# Residue Replacements in a Minibinder for a DinB Family Protein

The target is a DinB family protein from a Rhodocyclaceae bacterium.

Target sequence: MNASTGRSEAVDWKSHFETQIDYQIWANQILFESLSGLEPSALTRPEGLFFPSIHHTVDHLHVVLDLWAARLAGRDATADFHTIRQDDWSRLKAEIQQSLRTLGHWLGDRGEEFIDGEISYHRLGCALSRSSVRDVLVHLMGHFVHHRGQISAVATRLGAPAPEMDFLFYVRDLEAAEARMRG

Starting minibinder, the first template: MDYREFFKTLDYEQAQDQEEKLLDWQEIVEILEELAKDNPEAEEIYEAQREDLEEVMEEFLDFFENGF

Every effect described here comes from how a structure prediction model rated the modelled interface; the structures and outcomes are all computed, and none was measured.

Trial 1. Asparagine in place of Glu19 and lysine in place of Glu54 were tried together. The pair was expected to reduce affinity greatly, so the template stayed unchanged. In the template, Glu19 on binder helix 2 packed against the target's Phe81 and His82 and hydrogen-bonded to His82, although it sat near the like-charged Asp80. Glu54 on helix 3 packed against the target's Cys126 and Ala127 and hydrogen-bonded to the backbone of Ala127. The new complex was not modelled reliably enough to show which contacts survived. Lysine reversed the charge at position 54, which may have hurt, but the two replacements were not separated.

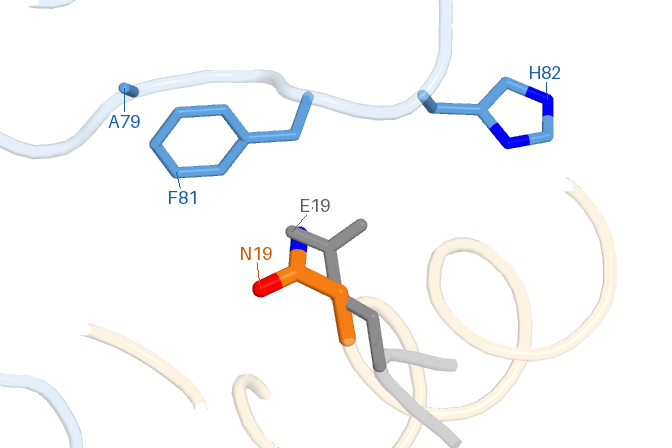
Asparagine (orange) in place of binder Glu19 (gray), with the target's Ala79, Phe81 and His82 in blue. Dashes in these pictures mark polar contacts in a single prediction; the text follows the consensus of the predictions, so the two can differ.

Trial 2. Serine in place of Gln16 was a much poorer predicted binder, and the template was kept. Gln16, on helix 2, had packed against the target's His82, and its side chain had hydrogen-bonded to the backbone of that residue. No dependable placement was predicted for the serine version. Serine is polar too, but shorter, so it was probably unable to span the same distance.

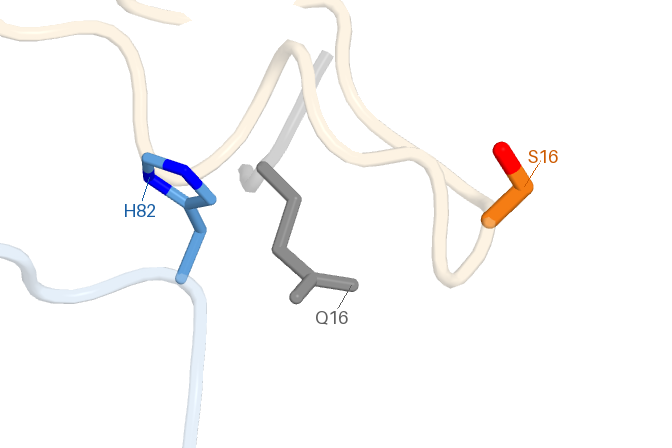
Serine in place of binder Gln16, laid onto the earlier design's pose beside the target's His82.

Trial 3. Leucine in place of Phe63 was expected to enhance affinity, and it became part of the template. Position 63 lies on helix 3, yet neither the phenylalanine nor the leucine held a steady contact with the target. The contacts therefore do not explain the gain. Both side chains are hydrophobic, so the change was one of size and aromaticity rather than polarity.

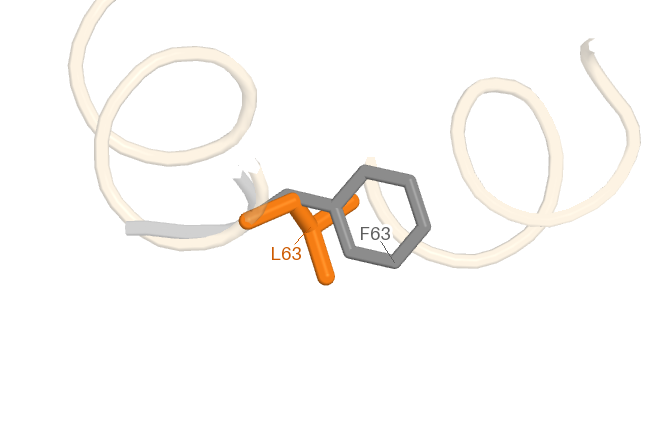
Leucine in place of binder Phe63, with no target residue close enough to be drawn.

Trial 4. Tyrosine in place of Glu19 was combined with lysine in place of Arg50. Together they made a better predicted binder, and both were carried forward. Glu19 had packed against the target's His82 with its negative charge close to Asp80. Tyr19 kept the packing on His82 without that charge, and relief from the repulsion is a plausible reason for the gain. Position 50, on helix 3, had no steady target contact before or after, and its positive charge was retained. Its share of the effect remained unknown.

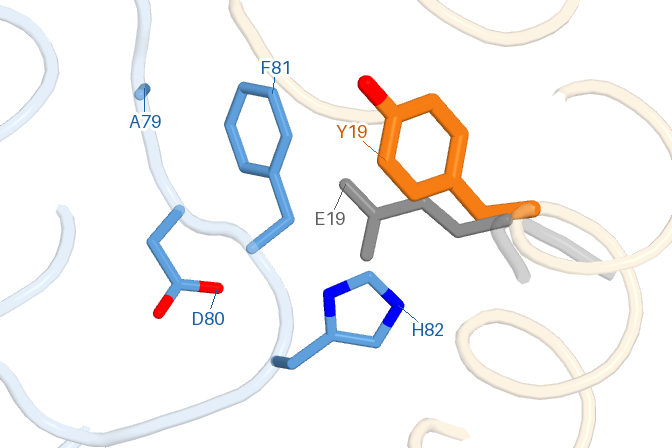
Tyrosine in place of binder Glu19, near the target's Ala79, Asp80, Phe81 and His82.

Trial 5. The replacements were arginine in place of Tyr12 and proline in place of Asn66. A large loss of affinity was expected, and neither was kept. Tyr12, on helix 2, had packed against the target's Phe50, Phe51, Pro52 and His56, with hydrogen bonds to His56 and to the backbone of Phe81. Asn66, near the end of helix 3, had hydrogen-bonded to the target's Trp68 and His139 and packed on His139. The model gave no trustworthy arrangement for the new pair. Arginine lacks the aromatic ring that had met this largely hydrophobic patch, which may have contributed, but the proline could equally have been responsible.

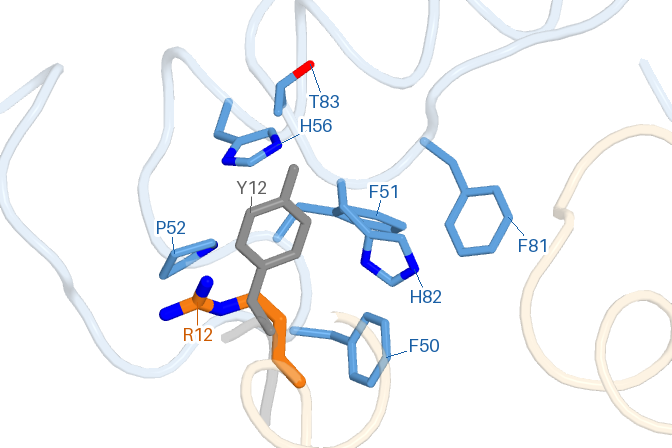
Arginine in place of binder Tyr12, near the target's Phe50, Phe51, Pro52, His56, Phe81, His82 and Thr83.

Trial 6. With tyrosine in place of Gln26, the design was a better predicted binder, and the replacement joined the template. Gln26, on helix 2, had packed against the target's Leu124. Tyr26 covered both Leu124 and the neighboring Gly125. Elsewhere, Gln16 lost its packing on His82 and Phe64 its packing on Phe51. The larger aromatic surface at position 26 probably outweighed those losses.

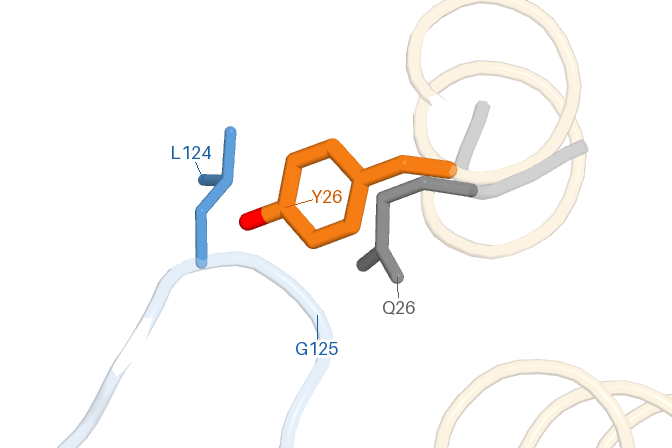
Tyrosine in place of binder Gln26, beside the target's Leu124 and Gly125.

Trial 7. Aspartate in place of Glu65 was expected to reduce affinity by a large margin, so Glu65 remained. This helix 3 residue had packed on the target's Leu67 and formed salt bridges with Arg71 and Arg123. Asp65 kept only the bridge to Arg71, while its backbone gained a hydrogen bond to Trp68. Further away, Gln16 regained packing on His82, but Tyr19 and Leu61 lost packing on Phe81, and Asn66 lost its hydrogen bond to Trp68. The charge was the same, so the shorter side chain was the likely problem.

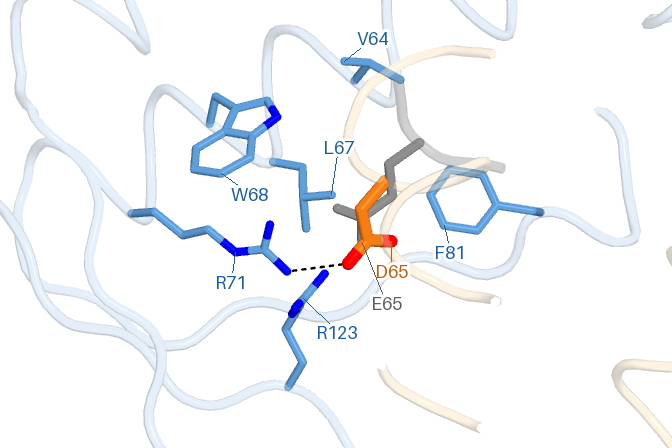
Aspartate in place of binder Glu65, near the target's Val64, Leu67, Trp68, Arg71, Phe81 and Arg123.

Trial 8. Glutamine in place of Phe68 was a far poorer predicted binder, and the template did not change. Phe68 is the binder's last residue, in a loop. Its side chain had packed on the target's Phe50, while its backbone had hydrogen-bonded to Gln150. The glutamine version had no reliably predicted pose. A polar side chain was probably a weak substitute for an aromatic one against Phe50.

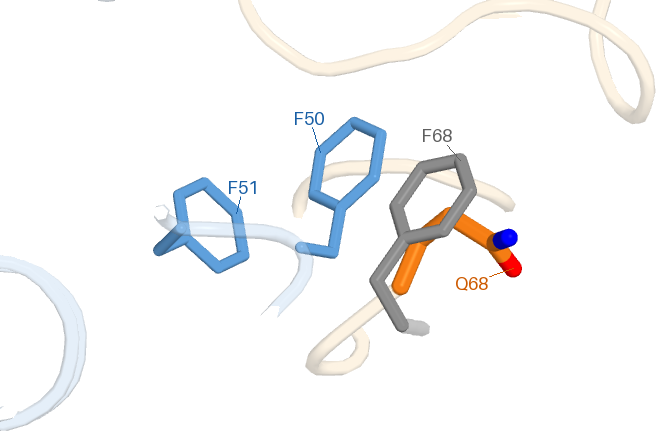
Glutamine in place of binder Phe68, laid onto the earlier design's pose near the target's Phe50 and Phe51.

Trial 9. Lysine in place of Leu53 and arginine in place of Glu65 came as a pair. The predicted outcome was a steep drop in affinity, and both were dropped. Leu53, on helix 3, had made only marginal contact with the target's Gly125. Glu65 had packed on Leu67 and bridged Arg71 and Arg123. The modelled complex was too uncertain to assign new contacts. Arginine at position 65 would have brought positive charge toward two target arginines, a likely source of repulsion, though the effect of Lys53 was not isolated.

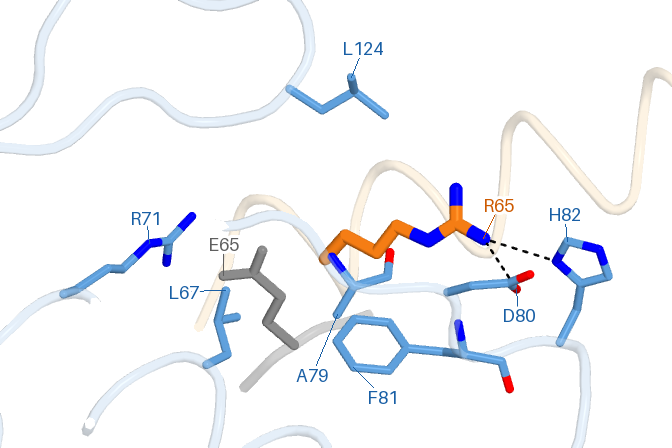
Arginine in place of binder Glu65, with the target's Leu67, Arg71, Ala79, Asp80, Phe81, His82 and Leu124.

Trial 10. Tryptophan was placed at two positions, in place of Asp11 and in place of Asn66. The result was a poorer predicted binder, and the template stood. In its loop, residue 11 made only slight contact with the target's Phe50 both before and after. At position 66, asparagine had hydrogen-bonded to Trp68 and His139 and packed on His139; Trp66 packed on both target residues but made neither hydrogen bond. Losing that polar pairing may have cost more than the added packing gave, with the caveat that two residues had changed.

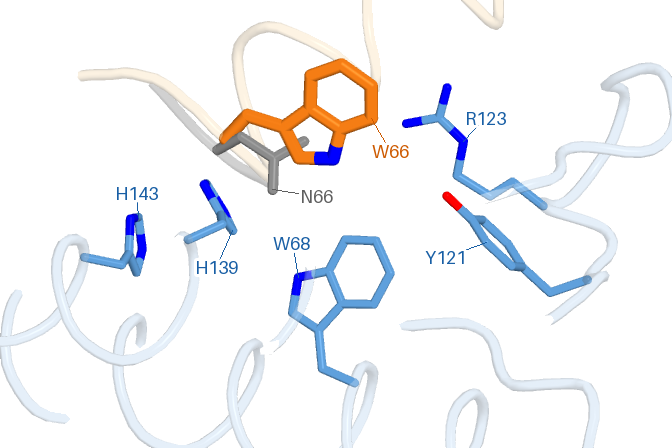
Tryptophan in place of binder Asn66, near the target's Trp68, Tyr121, Arg123, His139 and His143.

Trial 11. Tryptophan in place of Leu53 was tested with leucine in place of Phe68. This pair was expected to reduce affinity and was not retained. Trp53 packed on the target's Gly125 and Cys126, where Leu53 had made only marginal contact. Leu68 preserved both the packing on Phe50 and the backbone hydrogen bond to Gln150. Glu54 and Glu58 gained contacts, but Tyr26 lost its packing on Leu124, Met57 on Gly125 and Leu61 on Phe81. The bulky Trp53 may have disturbed its surroundings, although Leu68 could also have contributed.

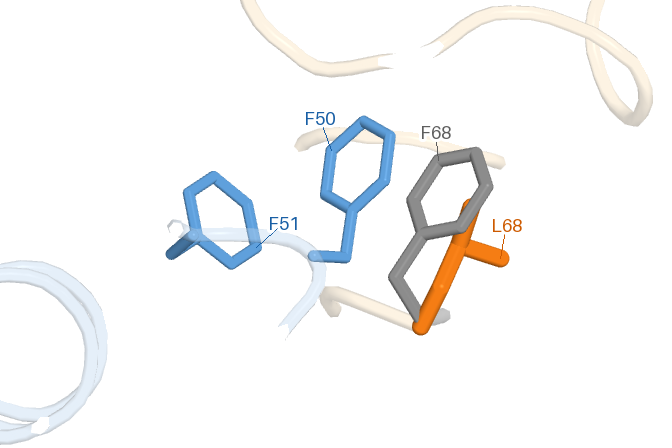
Leucine in place of binder Phe68, near the target's Phe50 and Phe51.

Trial 12. Glutamine in place of Glu20 left predicted affinity about the same, and the template kept its glutamate. On helix 2, Glu20 had packed against the target's His82; Gln20 hydrogen-bonded to it instead, and Gln16 also gained packing there. The two side chains are similar in size, so the negative charge at this position seemed to matter little.

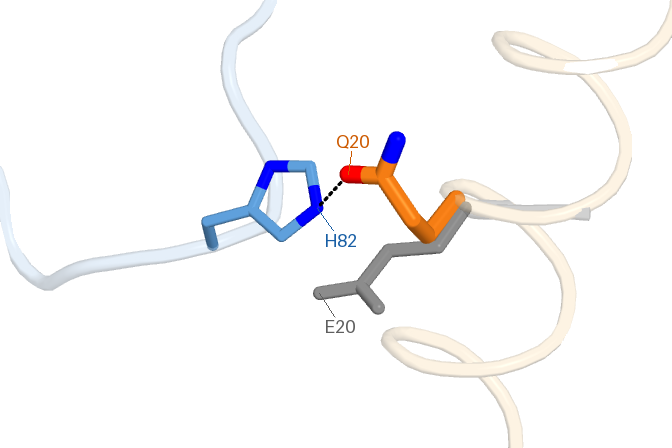
Glutamine in place of binder Glu20, beside the target's His82.

Trial 13. Phenylalanine in place of Glu54 and alanine in place of Glu58 gave a poorer predicted binder, and the template was left alone. Phe54 packed on the target's Gly125 as well as on Cys126 and Ala127, which Glu54 had already covered. Residue 58 made slight contact with Arg123 and Cys126 in both versions, and Phe64 gained packing on Phe51. Contact was therefore not what went missing. Removing two negative charges near Arg123 is one possible cause, but the pair was never split.

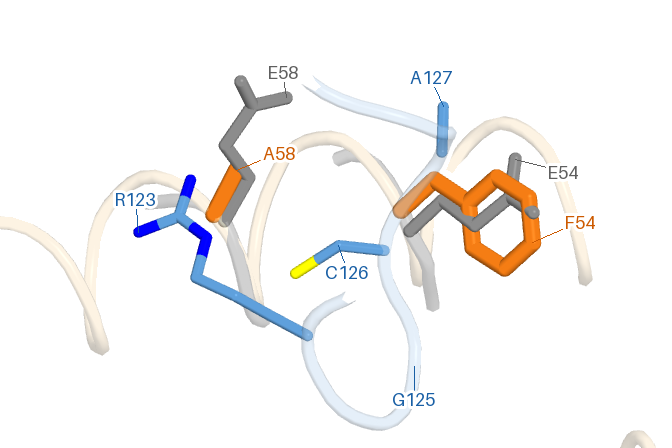
Phenylalanine in place of binder Glu54 and alanine in place of Glu58, near the target's Arg123, Gly125, Cys126 and Ala127.

Trial 14. Methionine in place of Leu10 was joined by serine in place of Phe64. Affinity was expected to fall, and the template was unchanged. Residue 10, in a loop, made slight contact with the target's Phe50 either way. Phe64, on helix 3, had packed on Phe50 and Phe81, whereas Ser64 reached only Phe81. Tyr12 exchanged its hydrogen bond to the backbone of Phe81 for one to that of His82, and the backbone of Phe68 lost its bond to Gln150. The loss of an aromatic side chain between two target phenylalanines was a likely factor, though Met10 was not ruled out.

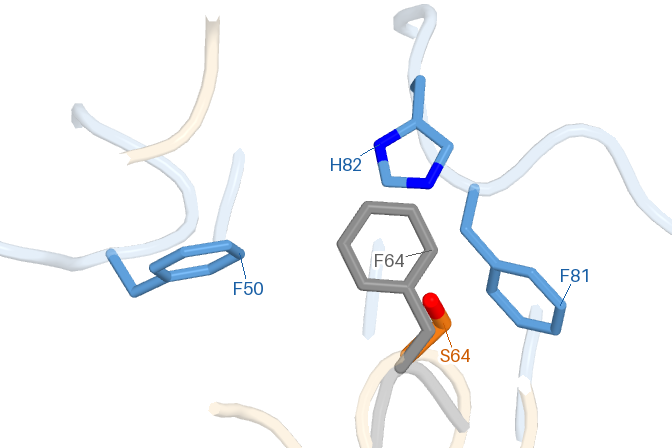
Serine in place of binder Phe64, near the target's Phe50, Phe81 and His82.

Trial 15. Glutamate in place of Asp17 and aspartate in place of Asn66 together made a better predicted binder, and both entered the template. Residue 17, on helix 2, had no steady target contact before or after. Asp66 kept the hydrogen bonds to the target's Trp68 and His139 and packed on both, where Asn66 had packed only on His139. A negative charge may suit the nearby histidine, but the contribution of Glu17 was not isolated.

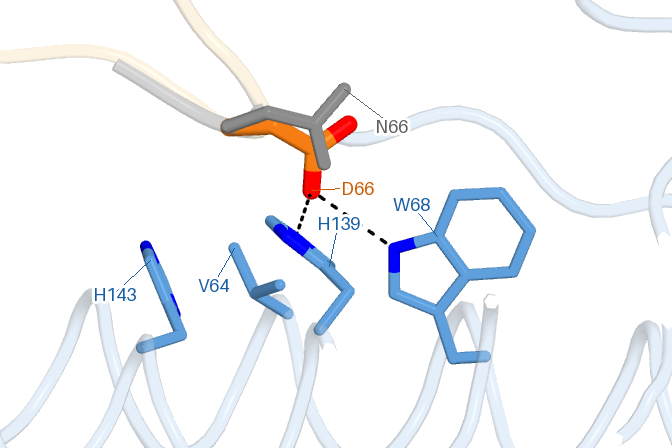
Aspartate in place of binder Asn66, near the target's Val64, Trp68, His139 and His143.

The overall best was the template after Trial 15, carrying Glu17, Tyr19, Tyr26, Lys50, Leu63 and Asp66. It was a far better predicted binder than the starting design.

Final minibinder: MDYREFFKTLDYEQAQEQYEKLLDWYEIVEILEELAKDNPEAEEIYEAQKEDLEEVMEEFLDLFEDGF

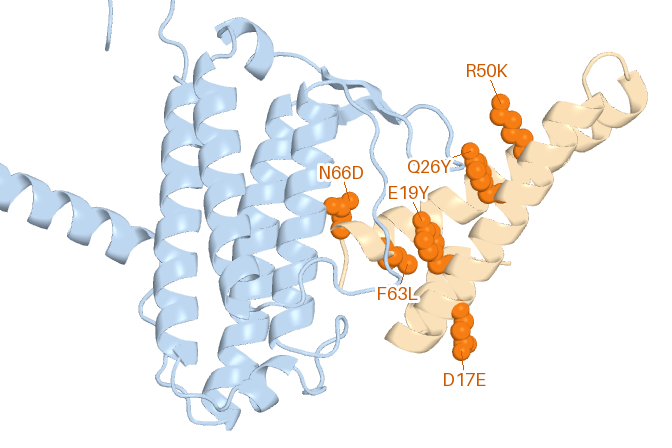
The final complex, with the target in pale blue, the binder in pale orange, and side chains that differ from the start as orange spheres.

What this target wants from a binder, as far as the predictions go, is a mix of aromatic packing and well-placed polar groups. Around the target's Phe50 and Phe81, they favor aromatic side chains at positions 12, 64 and 68. Only the glutamine at 68 was tested alone; the evidence at 12 and 64 came from pairs. Near His82, they favor glutamine over the shorter serine at 16, and tyrosine at 19, although that gain was shared with Lys50. Position 20 tolerated either glutamate or glutamine.

Beside the target's Arg71 and Arg123, position 65 calls for the full length and negative charge of glutamate: shortening it alone was costly, and reversing its charge failed within a pair. Asp62 also bridged Arg123 in the final model, but was never varied. Tyrosine at 26 is favored over Leu124 and Gly125. At 66, near Trp68 and His139, a small polar side chain looks preferable to tryptophan or proline, with aspartate the leading choice, though every test there was paired.

The predictions advise against lysine or phenylalanine at 54, again only from pairs, and against assuming that more contact means better binding. The gain from Leu63, which had no steady target contact, is a reminder that contacts alone do not explain every result.